# Side-chain swaps in a minibinder against an RNase H type-1 domain

A phenylalanine on a β-strand is the landmark of this site, which also takes in neighboring helices and loops. The target is an RNase H type-1 domain-containing protein from Acereae, possibly just one domain of it.

Target sequence: MVRRAFRSTKSSVNGCRRKRVVQANCDIAIDKVNGKIGFGIIIRNCKRELMASCSQQVLANFSLKSAKFTAVCKSIIFSCDCGLILCSFEVDDANIVRWIANGDLRESDNGSVLEDIDSLVAKLGGVSFCHTNRVANRVAKGLANFALKCDDNTFWMEEVSSCVSDTVIG

Starting sequence of the 66-residue helical minibinder: MSLAIYRRIFLHWMAKGYTEAGRNSLFRMAEFRAGMSRERFLRIYEKYKDDPEEAFEVFENIVLAQ

The two are predicted to dock like this:
């Protein structure tokens, strides 16, 4: 048999493996007066159907940059905890995406959270990080804002959250 | 993530364990938490699938034993 030219396309490589691709969006909301940070995370399938979402309040005074890295880390862990892997993780800040891909900040105050992200990525394999626009991230922002109002973590599985259902579903 | 929230997610997928999708999500949770092979996951799942609360305790004991 003579060597055959192999044409690899994204569909031919992925079409043999029945992968489940989900999209995770995360965002933050900061209440500096009360020392609170809200985290919002939503996971949807390729048909944009809700698979899972959560909101979480943390009593902390993280910098904006640290809070955004923490949100990414929390979104990866939440996806794994829900059994929803093979995710594309989208944030509305292109700098965060660039800094995750780049090693330059590993020596900074954010180095430990970036190392945590690196460890999760290495463990999971096949995750990706993408920039998205603010409109596409509206639900995650709504969940983050809701988290500032509630002390307990809140989550939903395969249901539209009533607290953000009248907001734009991204 | 709190253990209480994790338990609710686990029981959510146990209720859908009759579907391939639900079982796959349960497996991915066990794989992430405990490094469990799919074969070991399925053996435990089949043994305890009719008692989701006991299933949760069995899987959590495996996580804690690491």
């Amino acid at each position: 048999m003579v060597r055959r030219a192999f044409r690899s396309t994204k569909s031919s490589v992925n079409g043999c493996r029945r992968k489940r691709v989900v999209q995770a969006n995360c965002d933050i909301a900061i209440d500096k007066v009360n020392g609170k940070i809200g985290f919002g995370i939503i996971i949807r399938n390729c048909k944009r159907e809700l698979m899972a979402s959560c909101s979480q309040q943390v009593l902390a005074n993280f910098s904006l940059k640290s809070a955004k890295f923490t949100a990414v880390c929390k979104s990866i862990i939440f996806s794994c905890d829900c059994g929803l892997i093979l995710c594309s993780f989208e944030v509305d800040d292109a700098n965060i995406v660039r800094w995750i891909a780049n090693g330059d900040l590993r020596e900074s105050d954010n180095g430990s959270v970036l190392e945590d992200i690196d460890s999760l990525v290495a463990k999971l394999g096949g995750v990706s990080f993408c920039h998205t626009n603010r409109v596409a991230n509206r639900v995650a922002k709504g969940l983050a804002n809701f988290a500032l109002k509630c002390d307990d973590n809140t989550f939903w599985m395969e249901e539209v959250s009533s607290c953000v259902s009248d907001t734009v579903i991204g | 993530m709190s253990l209480a929230i994790y338990r609710r997610i686990f029981l959510h997928w146990m209720a859908k364990g009759y579907t391939e999708a639900g079982r796959n999500s349960l497996f991915r949770m066990a794989e992430f938490r405990a490094g469990m092979s799919r074969e070991r996951f399925l053996r435990i799942y089949e043994k305890y699938k009719d008692d989701p609360e006991e299933a949760f305790e069995v899987f959590e004991n495996i996580v804690l034993a690491q």

Every structure here is modelled, and each verdict comes from a predicted interface score rather than a measured affinity. Each variant is made from the best design so far, called the template, and compared with it.

## R8Q+F32M

The binder's Arg8, in helix 1, lies against target Phe155. Its Phe32, in helix 2, contacts target Cys80 and Leu120 and makes a backbone hydrogen bond to Lys123. What happens when they become glutamine and methionine?

The variant is far inferior by the score, and the template stays. No reliable binding arrangement emerges. Losing the aromatic ring may matter, but this pair cannot separate the two swaps.

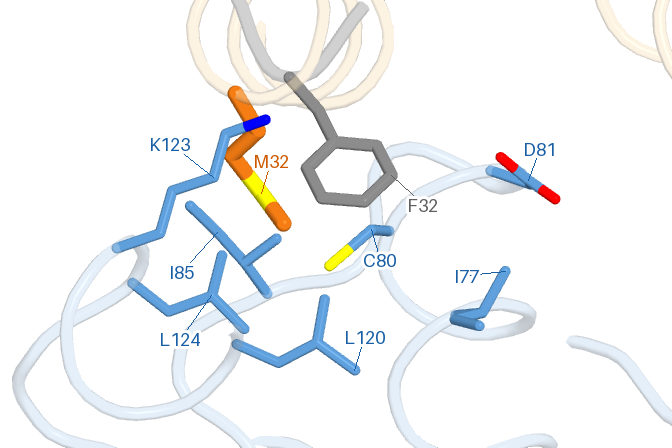
F32M laid onto the template's pose near target Cys80, Leu120 and Lys123, with the old side chain gray, the new one orange and target residues blue. These views use one predicted model apiece and draw its polar contacts as dashes; the text goes by what most predictions agree on, which may be fewer bonds.

## F32R

Can arginine stand in for binder Phe32 against target Cys80 and Leu120, with nothing else changed?

This swap is predicted to be strongly deleterious and is dropped. The binder again has no trustworthy placement. A flexible, charged side chain probably suits this nonpolar patch much less well than a flat hydrophobic ring.

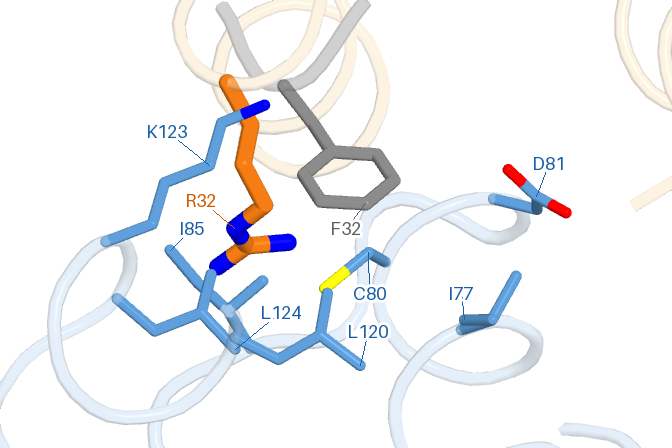
F32R laid onto the template's pose, among target Cys80, Leu120, Lys123 and Leu124.

## R8Y

How does the binder respond when Arg8, resting on target Phe155, becomes tyrosine?

The change is predicted to be neutral, so arginine stays. Tyr8 also meets target Phe155, although the binder sits differently. Both side chains offer a flat group that can lie against a ring, which may explain the tie.

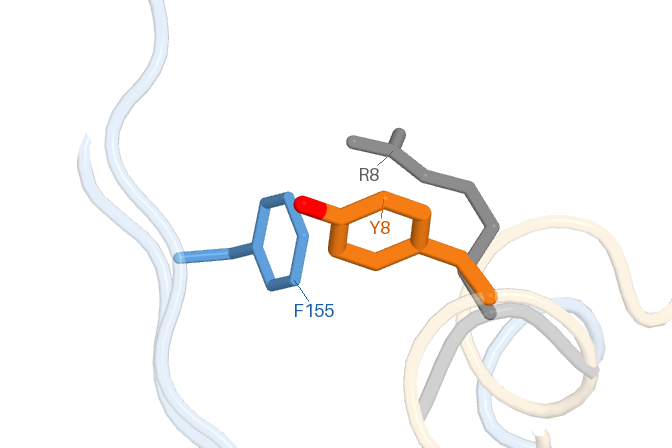
R8Y beside target Phe155, with the old binder laid onto the new pose.

## E31L

Binder Glu31, in helix 2, has no consistent partner on the target. What does leucine do there?

It underperforms in silico and is not kept. The complex can no longer be modelled with confidence, and the template's contacts do not explain why. Glutamate may help through longer-range attraction or by keeping this surface polar.

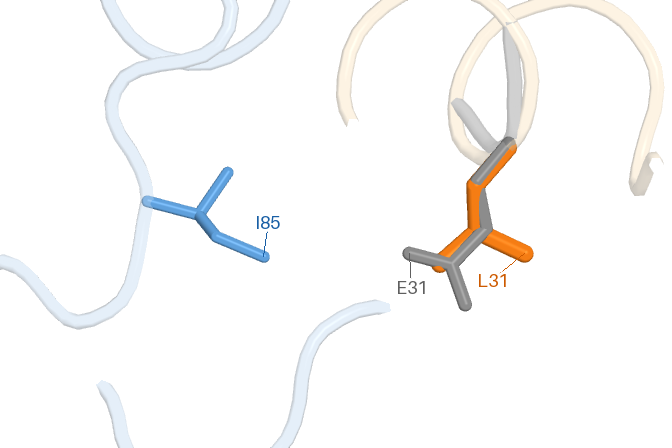
E31L laid onto the template's pose, near target Ile85.

## E20R

In helix 2, binder Glu20 only grazes the target's Arg20. Does reversing the binder residue's charge matter?

By the score, the variant is about level with the template, which stays. The new arginine finds no lasting contact, the binder shifts, and its His12 stops packing against target Glu158. The original glancing contact seems to contribute little.

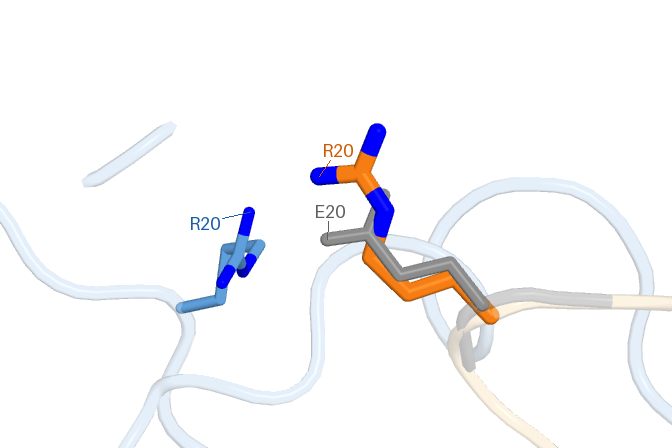
E20R on the binder, shown with the target's Arg20.

## A21R

Binder Ala21, also in helix 2, makes no regular contact with the target. What comes of replacing it with a long, positive arginine?

The swap is computed to be neutral and is not carried forward. Yet Arg21 lies against target Met51 and forms a salt bridge with target Glu158. The cost of ordering a flexible side chain and stripping away its water may offset these contacts.

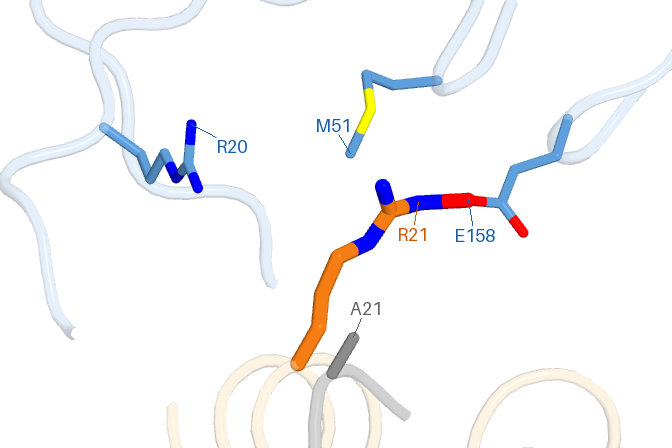
A21R with target Arg20, Met51 and Glu158.

## E20A

What if binder Glu20, with its faint touch on target Arg20, is trimmed to alanine?

Affinity is expected to stay about the same, and the template is unchanged. Ala20 has no persistent target contact. Since both removing and reversing the charge are tolerated, this position appears to carry little of this template's interface.

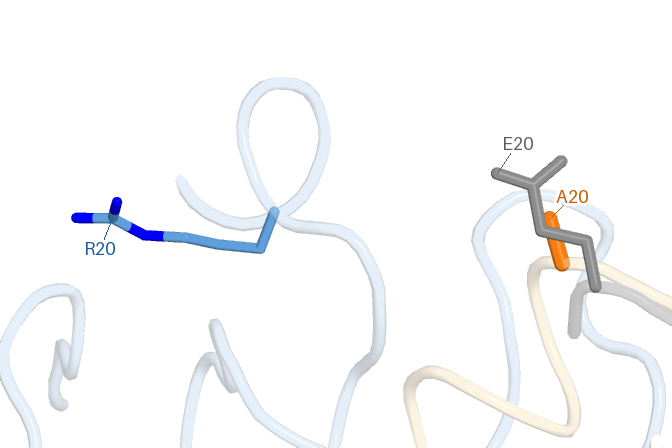
E20A on the binder, shown with the target's Arg20.

## M29E

Met29, in the binder's helix 2, sits against target Cys82. How does glutamate, of roughly similar length, fare in its place?

It is computed to be highly unfavorable, and methionine stays. The prediction settles on no dependable complex. A likely reason is that a carboxylate is costly to bury beside the cysteine, and the target's adjacent Asp81 could repel it.

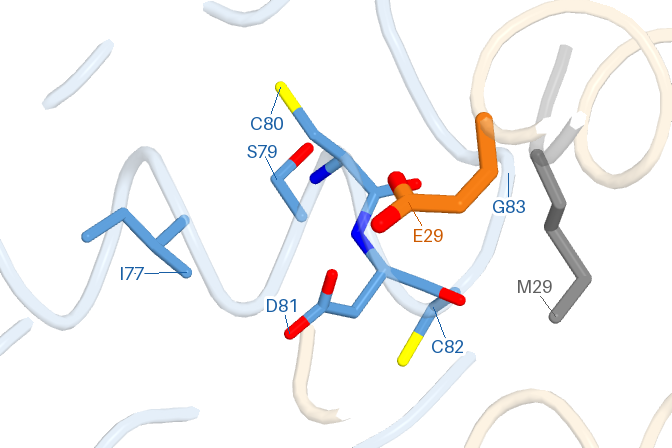
M29E laid onto the template's pose, near target Asp81, Cys82 and Gly83.

## R28Y+V63I

Binder Arg28, in helix 2, covers Gly83 and Ile85 in a target loop, while binder Val63, in helix 4, has no stable target contact. What follows when they become tyrosine and isoleucine?

The variant outperforms the template in silico and replaces it, carrying both swaps forward. Tyr28 covers the same two loop residues, Ile63 remains without a partner, and binder Arg33 gains a salt bridge with target Asp81. A rigid ring may fit the loop better than arginine does, but neither swap is tested alone.

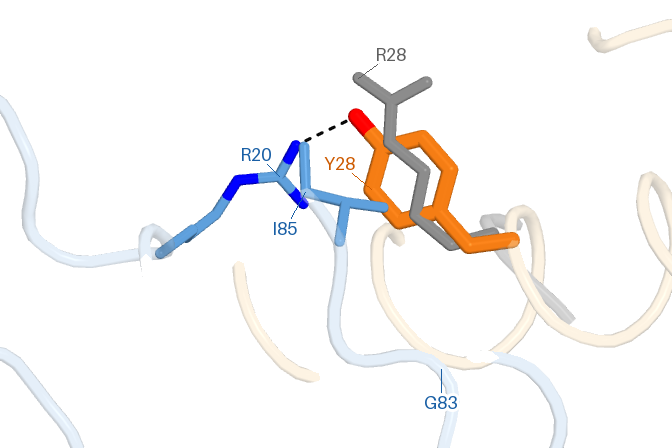
R28Y with target Arg20, Gly83 and Ile85.

## I5E

In this template, Ile5 of binder helix 1 touches target Asn153 and Phe155. What is the effect of a charged glutamate here?

The swap is expected to enhance affinity and joins the template. Glu5 still rests on target Phe155. Elsewhere, binder His12 gains a hydrogen bond to target Glu158, and target Arg20 picks up packing from binder Trp13 and a backbone hydrogen bond from binder Ala21. Glutamate's methylene groups may preserve the ring contact while letting the helix settle more favorably.

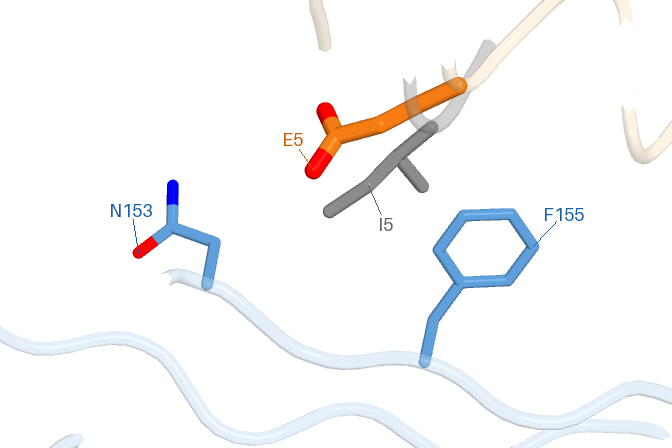
I5E with target Asn153 and Phe155.

## E5I+Y28L

Binder Glu5 lies on target Phe155, and binder Tyr28 now contacts target Arg20, Gly83 and Ile85. How does the design fare with isoleucine and leucine at these positions?

This pair is inferior by the score, so Glu5 and Tyr28 stay. Ile5 keeps the contact with target Phe155, and Leu28 reaches Gly83 and Ile85 but not Arg20. The binder shifts, and its Lys16 gains a salt bridge with target Glu159. Meanwhile binder Arg8 loses a hydrogen bond to the backbone of target Phe155, and target Glu158 loses its hydrogen bond with binder His12 and its packing with binder Trp13. Undoing the favorable I5E could account for the decline, so leucine's share is unknown.

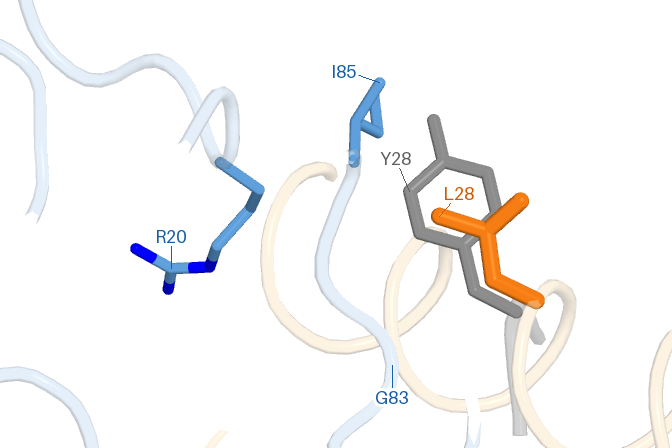
Y28L with target Arg20, Gly83 and Ile85.

## K16R

Lys16, in binder helix 1, forms a salt bridge with target Glu158. Is arginine, with the same charge, equivalent?

It is expected to reduce affinity sharply, and lysine is retained. Arg16 pairs with target Glu159 instead. As in the previous variant, binder Arg8 loses its hydrogen bond to the target backbone, and target Glu158 loses the His12 hydrogen bond and Trp13 packing. Arginine's longer reach and broader tip seem to favor the neighboring glutamate at the expense of this network.

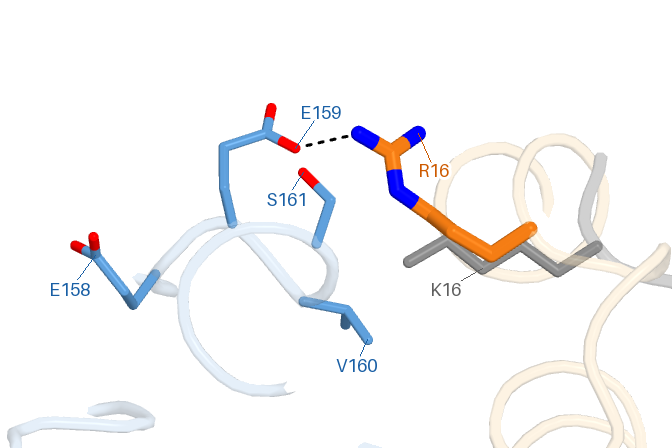
K16R with target Glu158, Glu159, Val160 and Ser161.

## Y18N

Binder Tyr18 sits in the loop between helices 1 and 2, with no sustained target contact. What does a smaller asparagine change?

The variant is far superior by the score and becomes the template. Asn18 only brushes target Met51, but the binder repositions. Its Met1 reaches target Phe155, its Tyr6 hydrogen-bonds to target Asp81, and its Trp13 meets target Met51. Target Arg20 loses its contacts with binder Trp13, Ala21 and Ser25. The benefit is probably indirect: asparagine readily adopts turn conformations and may let the two helices seat better.

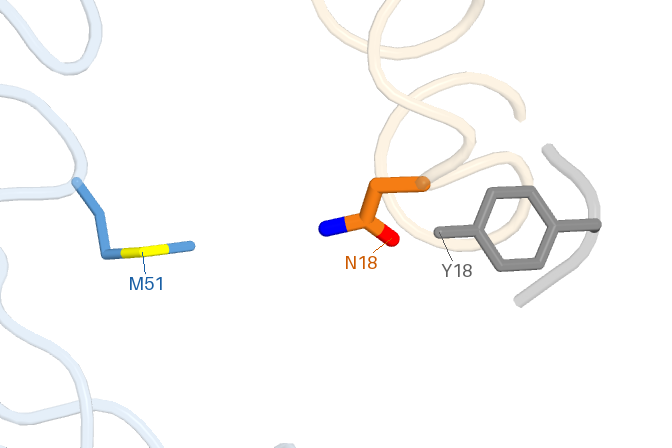
Y18N near target Met51, with the old binder laid onto the new pose.

## M1W+S25Y

At the binder's N-terminus, Met1 touches target Phe78, Asp81 and Phe155. Binder Ser25, in helix 2, hydrogen-bonds to the backbone of target Asp81 and lies against Cys82. What results from putting tryptophan and tyrosine there?

The variant underperforms badly in silico, and both swaps are discarded. No convincing docked arrangement remains. Tyrosine may be too large for a spot so near the target backbone, though the tryptophan could also be responsible.

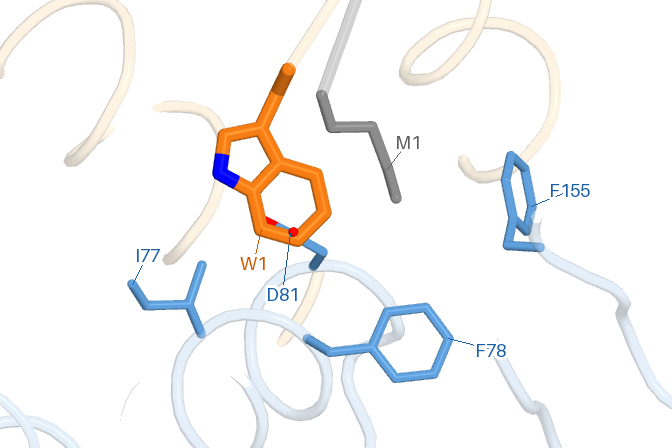
M1W laid onto the template's pose, near target Phe78, Asp81 and Phe155.

## Y6T

Tyr6, in binder helix 1, leans on target Asp81 and hydrogen-bonds to it. Can threonine, which also has a hydroxyl, do the same job?

The swap is predicted to be severely deleterious, so tyrosine stays. The binder's position becomes uncertain. Threonine is probably too short to deliver its hydroxyl to the aspartate, and it lacks the ring's packing surface.

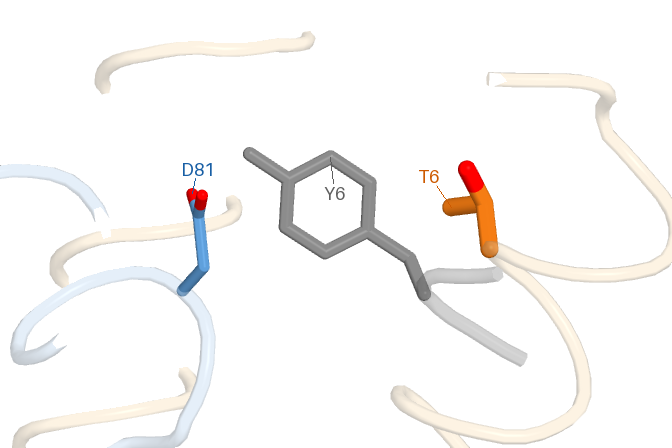
Y6T laid onto the template's pose, beside target Asp81.

## N24S

Binder Asn24, in helix 2, contacts target Gly83 and Ile85 and hydrogen-bonds to the glycine's backbone. What happens when it is shortened to serine?

The outcome is computed to be about even, and the template stands. Ser24 still touches target Gly83 but gives up the hydrogen bond and the Ile85 contact, which suggests that both add little.

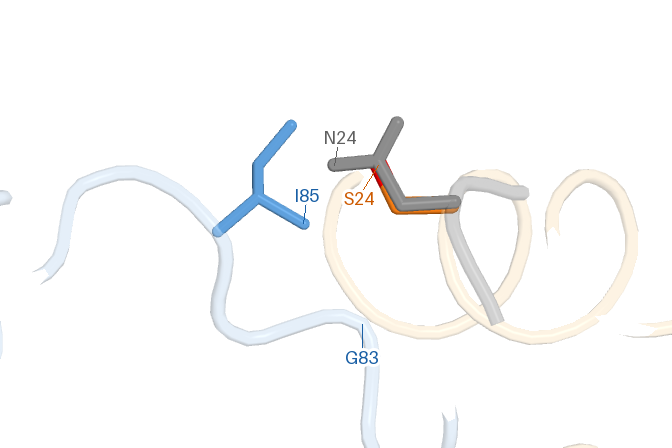
N24S with target Gly83 and Ile85.

## The resulting design

The best design carries I5E+Y18N+R28Y+V63I. It is far superior to the start by the score, and its interface is predicted with confidence.

Final sequence: MSLAEYRRIFLHWMAKGNTEAGRNSLFYMAEFRAGMSRERFLRIYEKYKDDPEEAFEVFENIILAQ

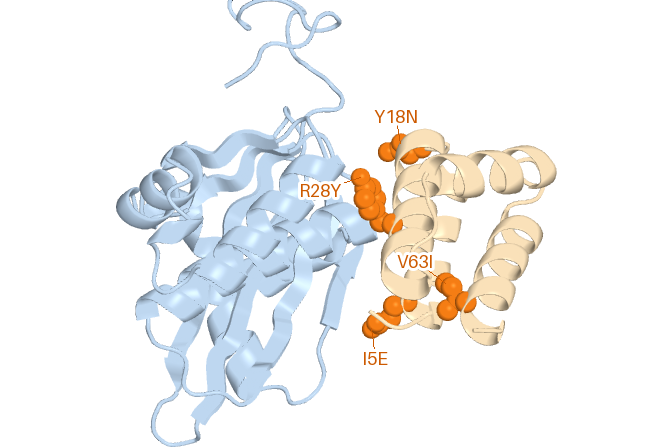
The whole final complex, with the target pale blue, the binder pale orange and the side chains of I5E+Y18N+R28Y+V63I as orange spheres.

## What this target wants from a binder

The predictions favor a helix 1 that follows the target's strand. Binder Glu5 and Arg8 lie on target Phe155, and hydrophobic Ile9 and Trp13, neither of them varied, cover target Met157. Binder His12 and Lys16 engage target Glu158, with lysine strongly preferred over arginine. Position 6 appears to need tyrosine's reach to target Asp81.

On helix 2, the predictions favor aromatic Phe32 against target Cys80 and Leu120, and methionine over glutamate at 29. Tyr28, adopted together with Ile63, ends up against target Cys80, Ile85 and Leu124. Glu31 is preferred to leucine and forms a salt bridge with target Lys123 in the final model. Asparagine is favored at loop position 18, while binder positions 20, 21 and 24 tolerate the swaps tried.

The predictions argue against arginine at binder position 32, glutamate at 29, a short side chain at 6, and large aromatics at 1 and 25 together. They also disfavor swaps that draw binder position 16 toward target Glu159 and loosen the contacts around target Glu158.